# Heavy and light chain mutations against an MmgE/PrpD family protein

Target, MmgE/PrpD family protein (*Sinorhizobium/Ensifer* group): MHGISAEMVAVLTDAEIDMLRRVFEAICIEYDIPREGTRAEHLARFLMAAFSGSLSTEKSLLAAAHSFYLHHIADP

Starting antibody Fv, heavy then light chain: VH: EVQLQQSGPELVKPGASVKISCKASGYTFSVFVMNWVKQSHGKSLEWIGDILPFVDLISYNQKFKARATLTVDKSSSTAYMELRSLTSEDSAVYYCVKSDYDGSDFTGMDVWGTGTTVTVSS VL: DIVMTQSPASLAVSLGQRATISCRASKSLSEKESKGIHWYQQKPGQPPKLLIYLASNLASGVPVRFSGSGSGTDFTLNIHPVEEEDVATYYCQHDYDDLVTFGSGTKLEIK

The two are predicted to dock like this:
């Protein structure tokens, strides 16, 4: 899985890693983010912040990431 | 403004099915989790399940999993909840409810639908 | 599954005083799990309205006289000062890991 550091992997279960990888790949596909590089690293950090915070499920992580990338433009 | 308009009341017989609609407006339908919640008269709320329309990713409360089906029609921004094999215990008000997010944080089930009363007559 | 037990089932409070509503988890919640606690207000004939999310944050437009706190097994909604418009039923919710449960509700009345 691209974009997740060895530090992050050390504190996650295999199931959590698999979940984060699925979300990461789905968002990369949706928003045409290359799986390596600065944009991928930002997405990985976003997902880790969300998972370390209040989100615990694939569905919630997808929703938060999708909302952020779609609606990152100015709040009315 | 964000609104969730539900279909009207249903009077059904035991053993039948009901399909409730929830039409969303005022936000991008595909990106937010839609929840379904049951409220029996004089009783607490029960979560039925949720769906993320973008990918049709669905989770169910185990109590409802065998009898409930959540679907969406993205082109009409409408969510559906079908409940089968109805009994009198299914008589309740059913809500669709939007979850919200601010950056990487969940900020609650913030918009509730108008509610649909289902009455299962014996 | 985690059962959320609310107490009291009903509460009568004088105007201007403090109302305290408790929600107890059937298992001790980790720090992350504790963030999954939310509070709702429901007036008769209306859908529930979000008051508090992530245990302690006020939802948009909610007066500062509402507050939430707690960790582990014990979570509290406080209303101070209580006003007439606060007559309602209050529900706690726990939402974590595709498991969503609600407390049984607490009716608040004015003495």
């Amino acid at each position: 899985m691209h974009g997740i550091s060895a530090e992050m992997v050390a504190v996650l279960t295999d199931a959590e890693i698999d979940m984060l990888r699925r979300v990461f790949e789905a968002i990369c596909i949706e928003y045409d983010i290359p799986r390596e590089g600065t944009r991928a690293e930002h997405l990985a950090r976003f997902l880790m912040a969300a998972f370390s915070g209040s989100l615990s499920t694939e569905k919630s992580l997808l929703a938060a990431a999708h909302s952020f990338y779609l609606h990152h433009i100015a709040d009315p | 403004e964000v609104q969730l308009q539900q279909s009207g009341p249903e009077l059904v017989k035991p053993g039948a099915s009901v399909k409730i609609s929830c039409k969303a407006s005022g936000y991008t339908f595909s990106v937010f989790v839609m929840n379904w919640v049951k409220q029996s008269h004089g009783k607490s709320l029960e979560w039925i399940g949720d769906i993320l329309p973008f990918v049709d990713l669905i989770s169910y409360n185990q109590k409802f999993k065998a009898r409930a089906t959540l679907t969406v029609d993205k082109s009409s921004s409408t969510a559906y909840m079908e409940l089968r094999s109805l009994t009198s215990e299914d008589s309740a008000v059913y809500y669709c409810v939007k979850s919200d997010y601010d950056g990487s944080d969940f900020t609650g089930m913030d918009v509730w639908g108008t509610g649909t009363t289902v009455t299962v007559s014996s | 599954d985690i059962v959320m037990t609310q107490s009291p089932a009903s509460l009568a409070v004088s105007l201007g005083q403090r109302a305290t509503i408790s929600c107890r988890a059937s298992k001790s919640l980790s720090e992350k799990e504790s963030k999954g606690i939310h509070w709702y207000q429901q007036k008769p004939g209306q859908p529930p309205k979000l008051l508090i999310y992530l245990a302690s944050n006020l939802a948009s437009g909610v007066p500062v006289r509402f507050s939430g706190s707690g960790s582990g097994t014990d979570f509290t909604l406080n209303i101070h000062p209580v006003e007439e418009e606060d007559v309602a039923t209050y529900y706690c919710q726990h939402d974590y890991d595709d498991l969503v449960t609600f407390g049984s509700g607490t009716k608040l009345e004015i003495k």

Every structure and every change in binding described here is computed, with a structure prediction model judging each variant's interface, and nothing has been measured. Residues are numbered sequentially along each chain as shown.

## Trial 1: heavy F54L and heavy S104A

The first template is the starting design. Heavy F54, in CDR-H2, lies against target H66, and heavy S104, in CDR-H3, sits against target F46 and A50. This trial shortens the first to leucine and strips the hydroxyl from the second.

The pair is expected to leave affinity about where it was, so the template stays. Heavy L54 still rests on target H66, and heavy A104 touches target A49 as well as F46 and A50. Heavy L57 loses its contact with target E58. Both new side chains are apolar and keep the main contacts, which probably explains the small effect.

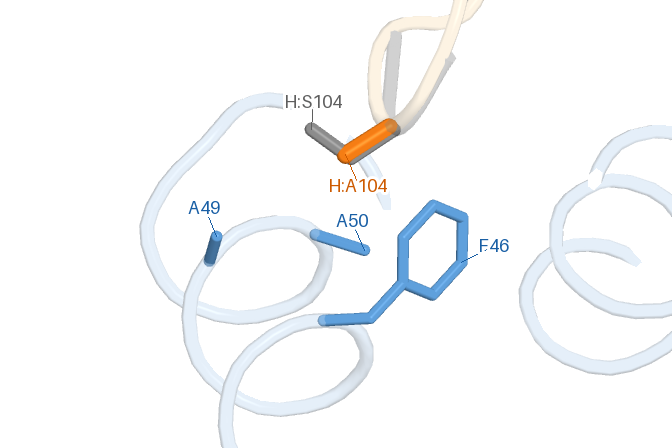
Heavy S104A beside target F46, A49 and A50, with the old side chain in gray, the new one in orange and the target's residues in blue. Each close-up shows one of several predicted models, with close polar atoms joined by dashes; a bond that most other predictions lack is treated as absent in the text.

## Trial 2: heavy V31N

Heavy V31, in CDR-H1, packs against target H66 and L70. The mutation puts a polar amide in place of this small apolar side chain.

Heavy V31N is expected to reduce affinity, and the template is kept. The model does not settle on a reliable placement for the variant, so its new contacts can't be read. A likely reason is that asparagine is a poorer partner than valine for an apolar residue such as target L70.

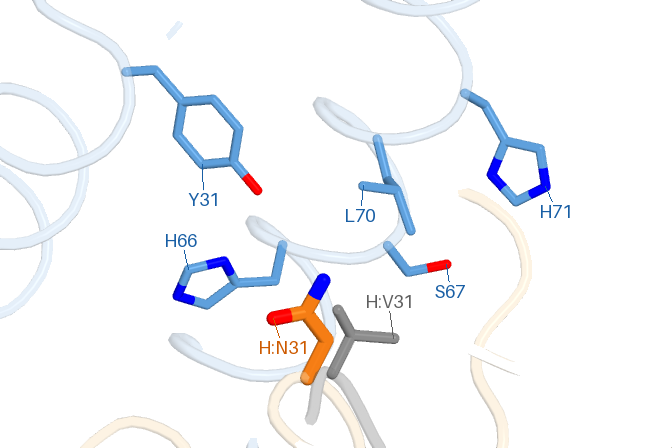
Heavy V31N in the region of target Y31, H66, S67, L70 and H71.

## Trial 3: heavy V33S and heavy G103D

Heavy V33, at the end of CDR-H1, packs against the side chain of target K59. Heavy G103, in CDR-H3, only grazes target F46, A64 and F68. Serine replaces the valine and aspartate replaces the glycine.

Together these mutations are expected to reduce affinity greatly; the template does not change. The predicted interface is too uncertain to show what either new residue touches. One change removes apolar surface and the other brings a charge towards two phenylalanines, so both could plausibly hurt, but the trial can't say how much each contributes.

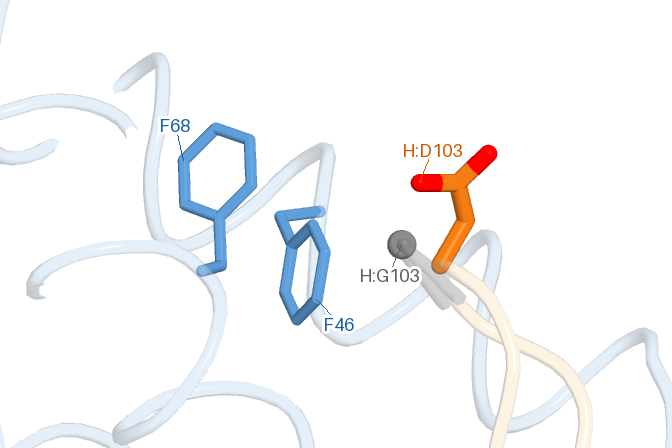
Heavy G103D near target F46 and F68.

## Trial 4: heavy D50E

Heavy D50, in CDR-H2, packs on target K59 and forms a salt bridge with it. Glutamate carries the same charge on a side chain one carbon longer.

A large loss of affinity is expected from this single mutation, and the template stands. No dependable contacts can be assigned to heavy E50. Since the charge is unchanged, the extra length is the likelier problem.

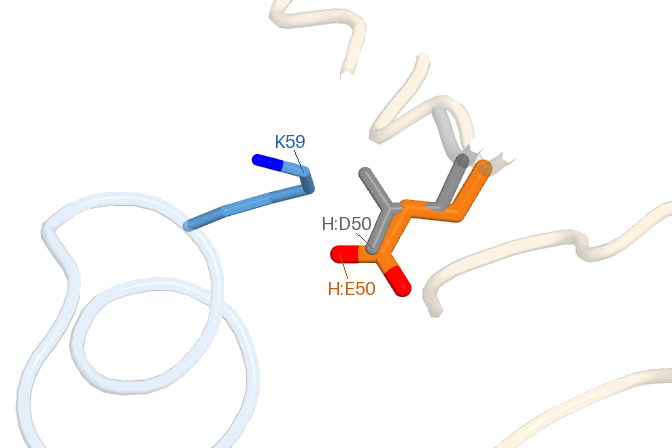
Heavy D50E facing target K59.

## Trial 5: heavy S30T and light Y96S

Heavy S30, in CDR-H1, comes only marginally close to target H66. Light Y96, in CDR-L3, packs on target S56. The first mutation adds a methyl group, while the second removes an aromatic ring.

Predicted affinity is essentially unchanged, and the template remains in place. Neither heavy T30 nor light S96 keeps a lasting contact with the target. The side chain of neighboring light D97, however, now hydrogen-bonds to target S60 and to the backbone of target S56 and T57. These new bonds may make up for the lost tyrosine contact.

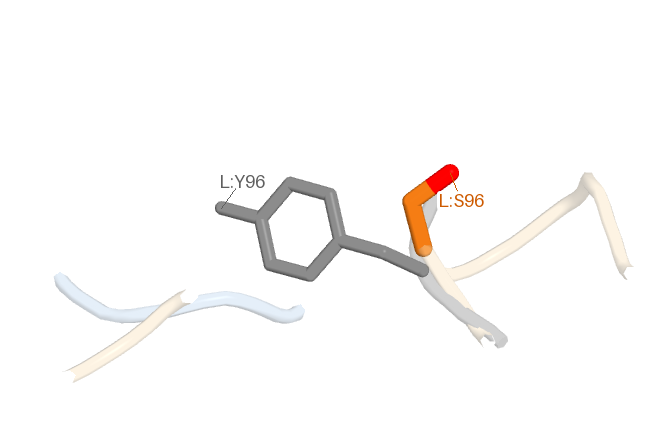
Light Y96S, with the old binder laid onto the new pose and no target residue close enough to be drawn.

## Trial 6: heavy L52V

Heavy L52, in CDR-H2, packs on target K59, L62 and A63. Valine is also apolar but smaller.

The mutation is expected to reduce affinity greatly, so it is not carried forward. The variant has no trustworthy predicted placement, and its contacts remain unknown. Valine probably fills less of the space that leucine occupies between these three target residues.

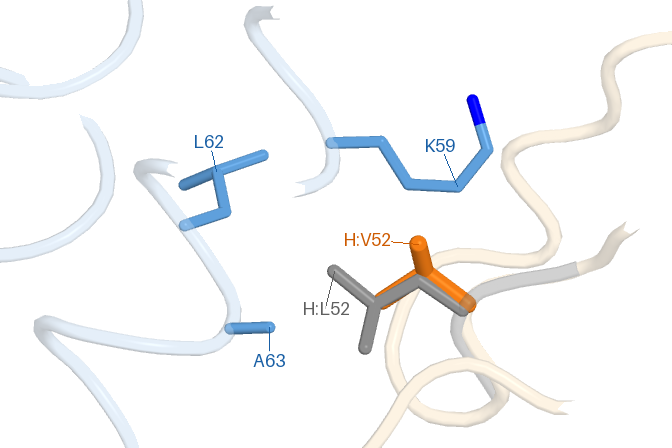
Heavy L52V, laid onto the earlier design's pose, beside target K59, L62 and A63.

## Trial 7: heavy F54K

Trial 7 returns to heavy F54, which still packs on target H66 in the template. Lysine exchanges the aromatic ring for a long, positively charged side chain.

Heavy F54K is expected to enhance affinity, and the variant becomes the new template. Heavy K54 keeps the contact with target H66, packs on target E30 and forms a salt bridge with it. The attraction between opposite charges is the likely source of the gain.

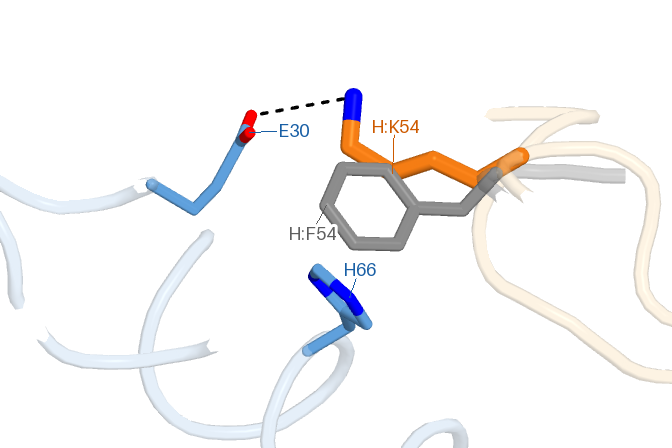
Heavy F54K with target E30 and H66.

## Trial 8: heavy S59D and heavy D105Q

Heavy S59, in CDR-H2, hydrogen-bonds to target K59. Heavy D105, in CDR-H3, has only a marginal contact with target S54. The mutations add a negative charge at the first position and remove one at the second.

No real change in affinity is expected, and the template from trial 7 stays. Heavy D59 forms a salt bridge with target K59, and the side chain of heavy Q105 hydrogen-bonds to the backbone of target A49 and S54. Light L54 meanwhile loses its packing on target S54. The contacts alone do not explain why the new polar interactions bring no net benefit.

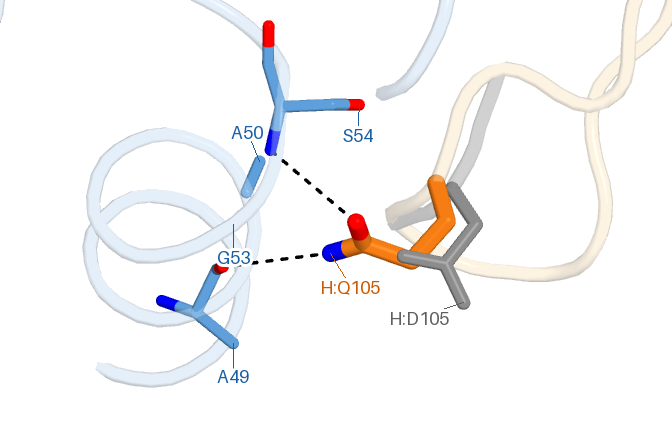
Heavy D105Q near target A49, A50, G53 and S54.

## Trial 9: heavy D50F and heavy S104Y

Heavy D50 holds target K59 through packing and a salt bridge, and heavy S104 packs on target F46 and A50. Both mutations introduce large aromatic side chains, phenylalanine at 50 and tyrosine at 104.

The double variant is expected to reduce affinity greatly, leaving the template as it was. Its interface is not predicted with confidence, so the fate of each contact is unclear. Excess bulk may be the trouble at either position or at both.

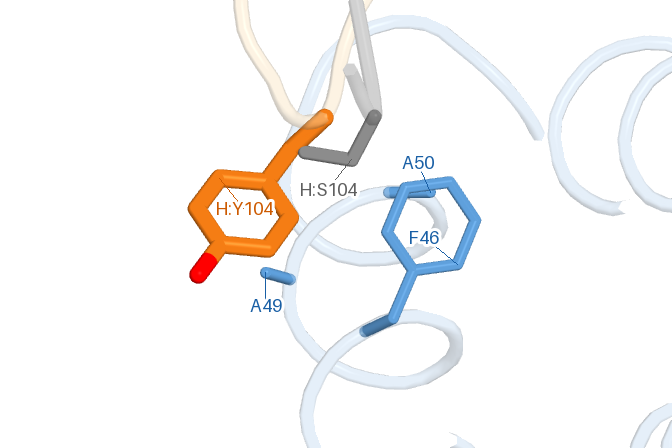
Heavy S104Y beside target F46, A49 and A50.

## Trial 10: heavy V33I and heavy S104P

The same two loops change again, CDR-H1 and CDR-H3. Heavy V33 packs on target K59, and heavy S104 on target F46 and A50. Isoleucine adds one carbon at 33, and proline replaces the polar serine at 104.

Affinity is expected to improve, and this pair joins the template. Heavy I33 now reaches target A63 as well as K59, and heavy P104 packs on target F46, A49 and A50. Heavy V31 also regains contact with target L70. Greater apolar surface probably helps, though the two mutations are not tested apart here.

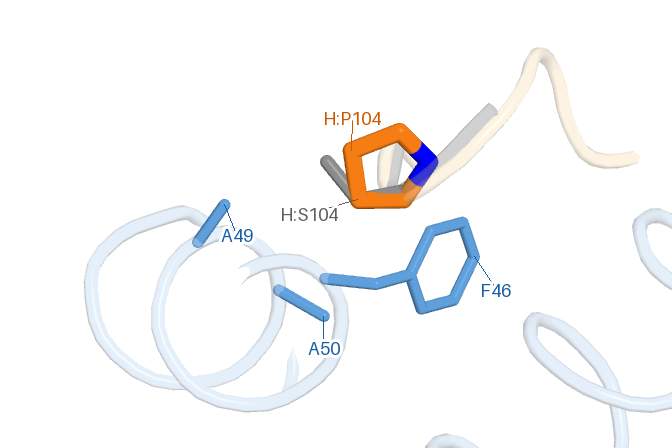
Heavy S104P against target F46, A49 and A50.

## Trial 11: heavy I58L

Heavy I58, in CDR-H2, has no lasting contact with the target. Leucine has the same size and a different branching pattern.

The mutation is expected to make little difference to affinity, and the template is retained. Heavy L58 just reaches target K59. On the light chain, K32 packs on target S56 and D98 hydrogen-bonds to target T57. A similar apolar residue at the margin of the interface probably has little to change.

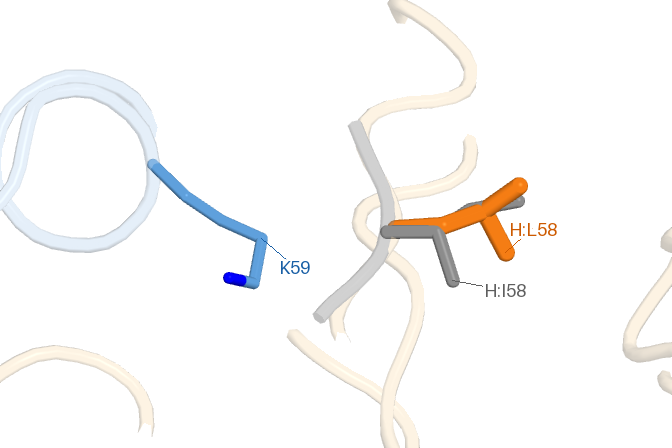
Heavy I58L near target K59.

## Trial 12: heavy D50E and light K32L

Heavy D50 forms a salt bridge with target K59. Light K32, in CDR-L1, packs on target G53 and S54, and its side chain hydrogen-bonds to the backbone of target F51 and L55. Glutamate lengthens the first residue, and leucine removes the charge from the second.

Affinity is expected to fall greatly, and the template does not move. Heavy E50 still pairs with target K59, but light L32 has no stable contact with the target. Packing by heavy V31, heavy K54 and light Y96 also weakens, while light D97 and D98 gain hydrogen bonds to target S56 and T57. Leucine's side chain can't replace the lysine's hydrogen bonds, which may add to the loss, but its share can't be separated from that of heavy D50E.

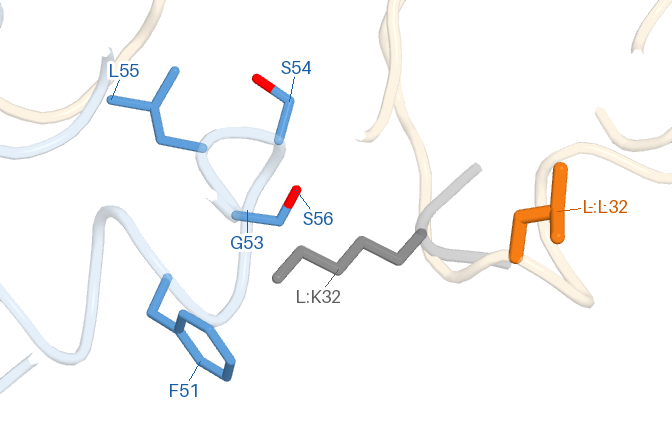
Light K32L in the region of target F51, G53, S54, L55 and S56.

## Trial 13: heavy K54E

Heavy K54 packs on target E30 and H66 and forms a salt bridge with E30. Glutamate reverses the charge.

This mutation is expected to reduce affinity, and heavy K54 stays in the template. Heavy E54 sits close to target E30, so two negative charges face each other. Repulsion in place of attraction is the probable cause.

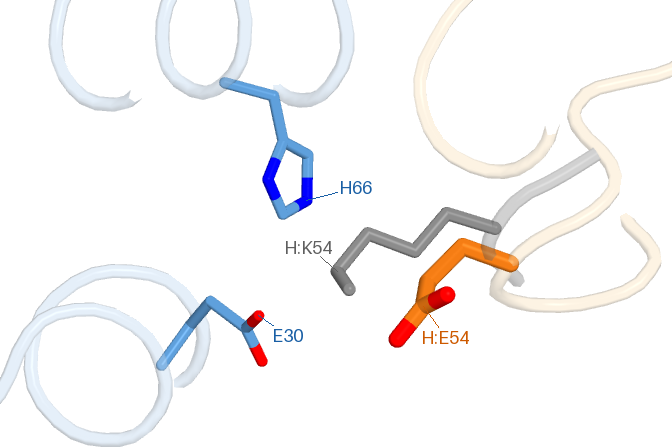
Heavy K54E with target E30 and H66.

## Trial 14: heavy D50N and heavy V55Y

Heavy D50 makes its salt bridge with target K59, while heavy V55, also in CDR-H2, just brushes target L62. Asparagine is close to aspartate in size but uncharged; tyrosine is much larger than valine and adds an aromatic ring and a hydroxyl.

The pair is expected to enhance affinity and becomes the new template. Heavy N50 hydrogen-bonds to target K59. Heavy Y55 packs on target L62 and H66 and hydrogen-bonds to H66, although heavy K54 no longer packs on target E30. The tyrosine's broad new contact is a plausible source of the gain, but the trial does not isolate it.

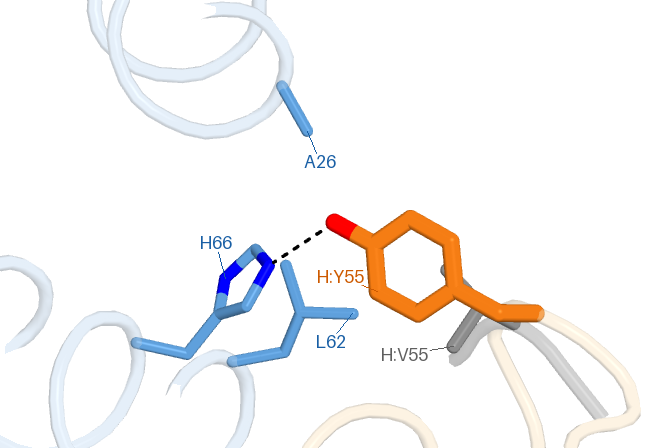
Heavy V55Y beside target A26, L62 and H66.

## Trial 15: heavy Y55T and heavy S59E

Heavy Y55 packs on target L62 and H66 and hydrogen-bonds to H66. Heavy S59 hydrogen-bonds to target K59. Threonine is far smaller than the tyrosine, and glutamate is longer than the serine and negatively charged.

Lower affinity is expected, and the template from trial 14 stands. Heavy T55 scarcely reaches target L62, and heavy E59 has only a slight contact with target K59. Small packing gains by heavy I33, K54 and L57 do not offset this. Loss of the aromatic ring probably matters, with an unknown share due to heavy S59E.

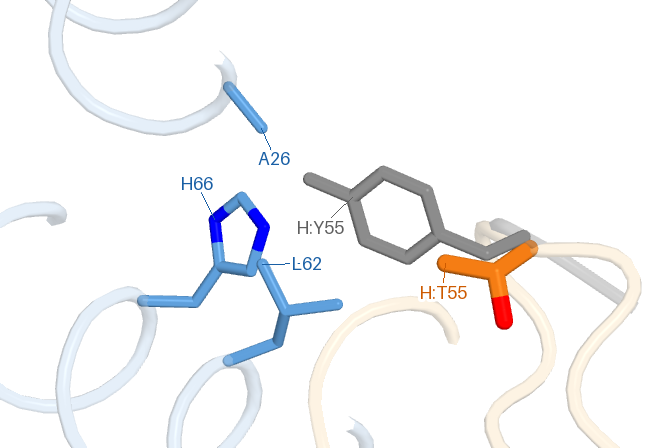
Heavy Y55T near target A26, L62 and H66.

## The final design

The best design overall is the template from trial 14. It differs from the start by heavy V33I, D50N, F54K, V55Y and S104P, and its affinity is predicted to be far higher than the starting design's.

Final antibody Fv, heavy then light chain: VH: EVQLQQSGPELVKPGASVKISCKASGYTFSVFIMNWVKQSHGKSLEWIGNILPKYDLISYNQKFKARATLTVDKSSSTAYMELRSLTSEDSAVYYCVKSDYDGPDFTGMDVWGTGTTVTVSS VL: DIVMTQSPASLAVSLGQRATISCRASKSLSEKESKGIHWYQQKPGQPPKLLIYLASNLASGVPVRFSGSGSGTDFTLNIHPVEEEDVATYYCQHDYDDLVTFGSGTKLEIK

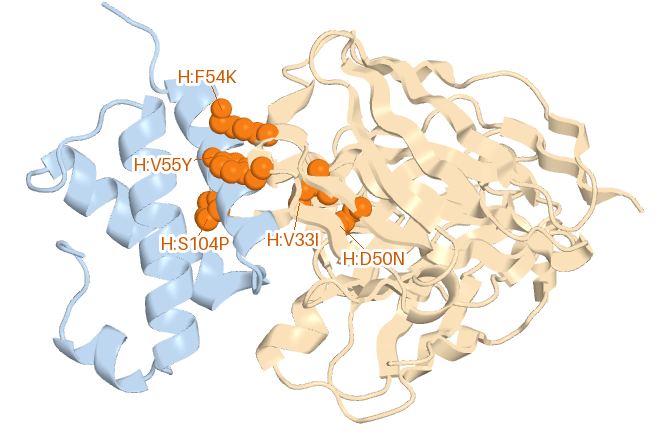
The whole final complex, with the target in pale blue, the binder in pale orange and the side chains that differ from the start as orange spheres.

## What this target wants from a binder

The predictions favor a heavy chain that carries most of the interface. Target K59 is its center: heavy I33, L52 and L57 pack on it, and heavy N50 and S59 hydrogen-bond to it. Position 50 appears to want a short polar side chain. Asparagine appears in an improved pair, whereas glutamate does badly even alone, so a negative charge is not enough. Heavy L52 is best left as leucine, and heavy V31 as a small apolar residue.

Heavy 54 gives the clearest lesson about charge. Lysine suits target E30, leucine brings no evident gain over phenylalanine, and glutamate is unfavorable. Next to it, heavy 55 seems to favor tyrosine against target L62 and H66, though both trials there include a second mutation. Heavy 104 faces target F46, A49 and A50 and appears to suit a compact apolar residue such as proline; a bulky tyrosine is a risk, again judged only from paired mutations.

The light chain mainly holds the target loop around S54 to T57. Keeping light K32 is prudent, although its loss is never tested alone, while light Y96 looks more tolerant. Above all, the predictions advise against lengthening heavy D50, trimming heavy L52, or placing a negative charge opposite target E30.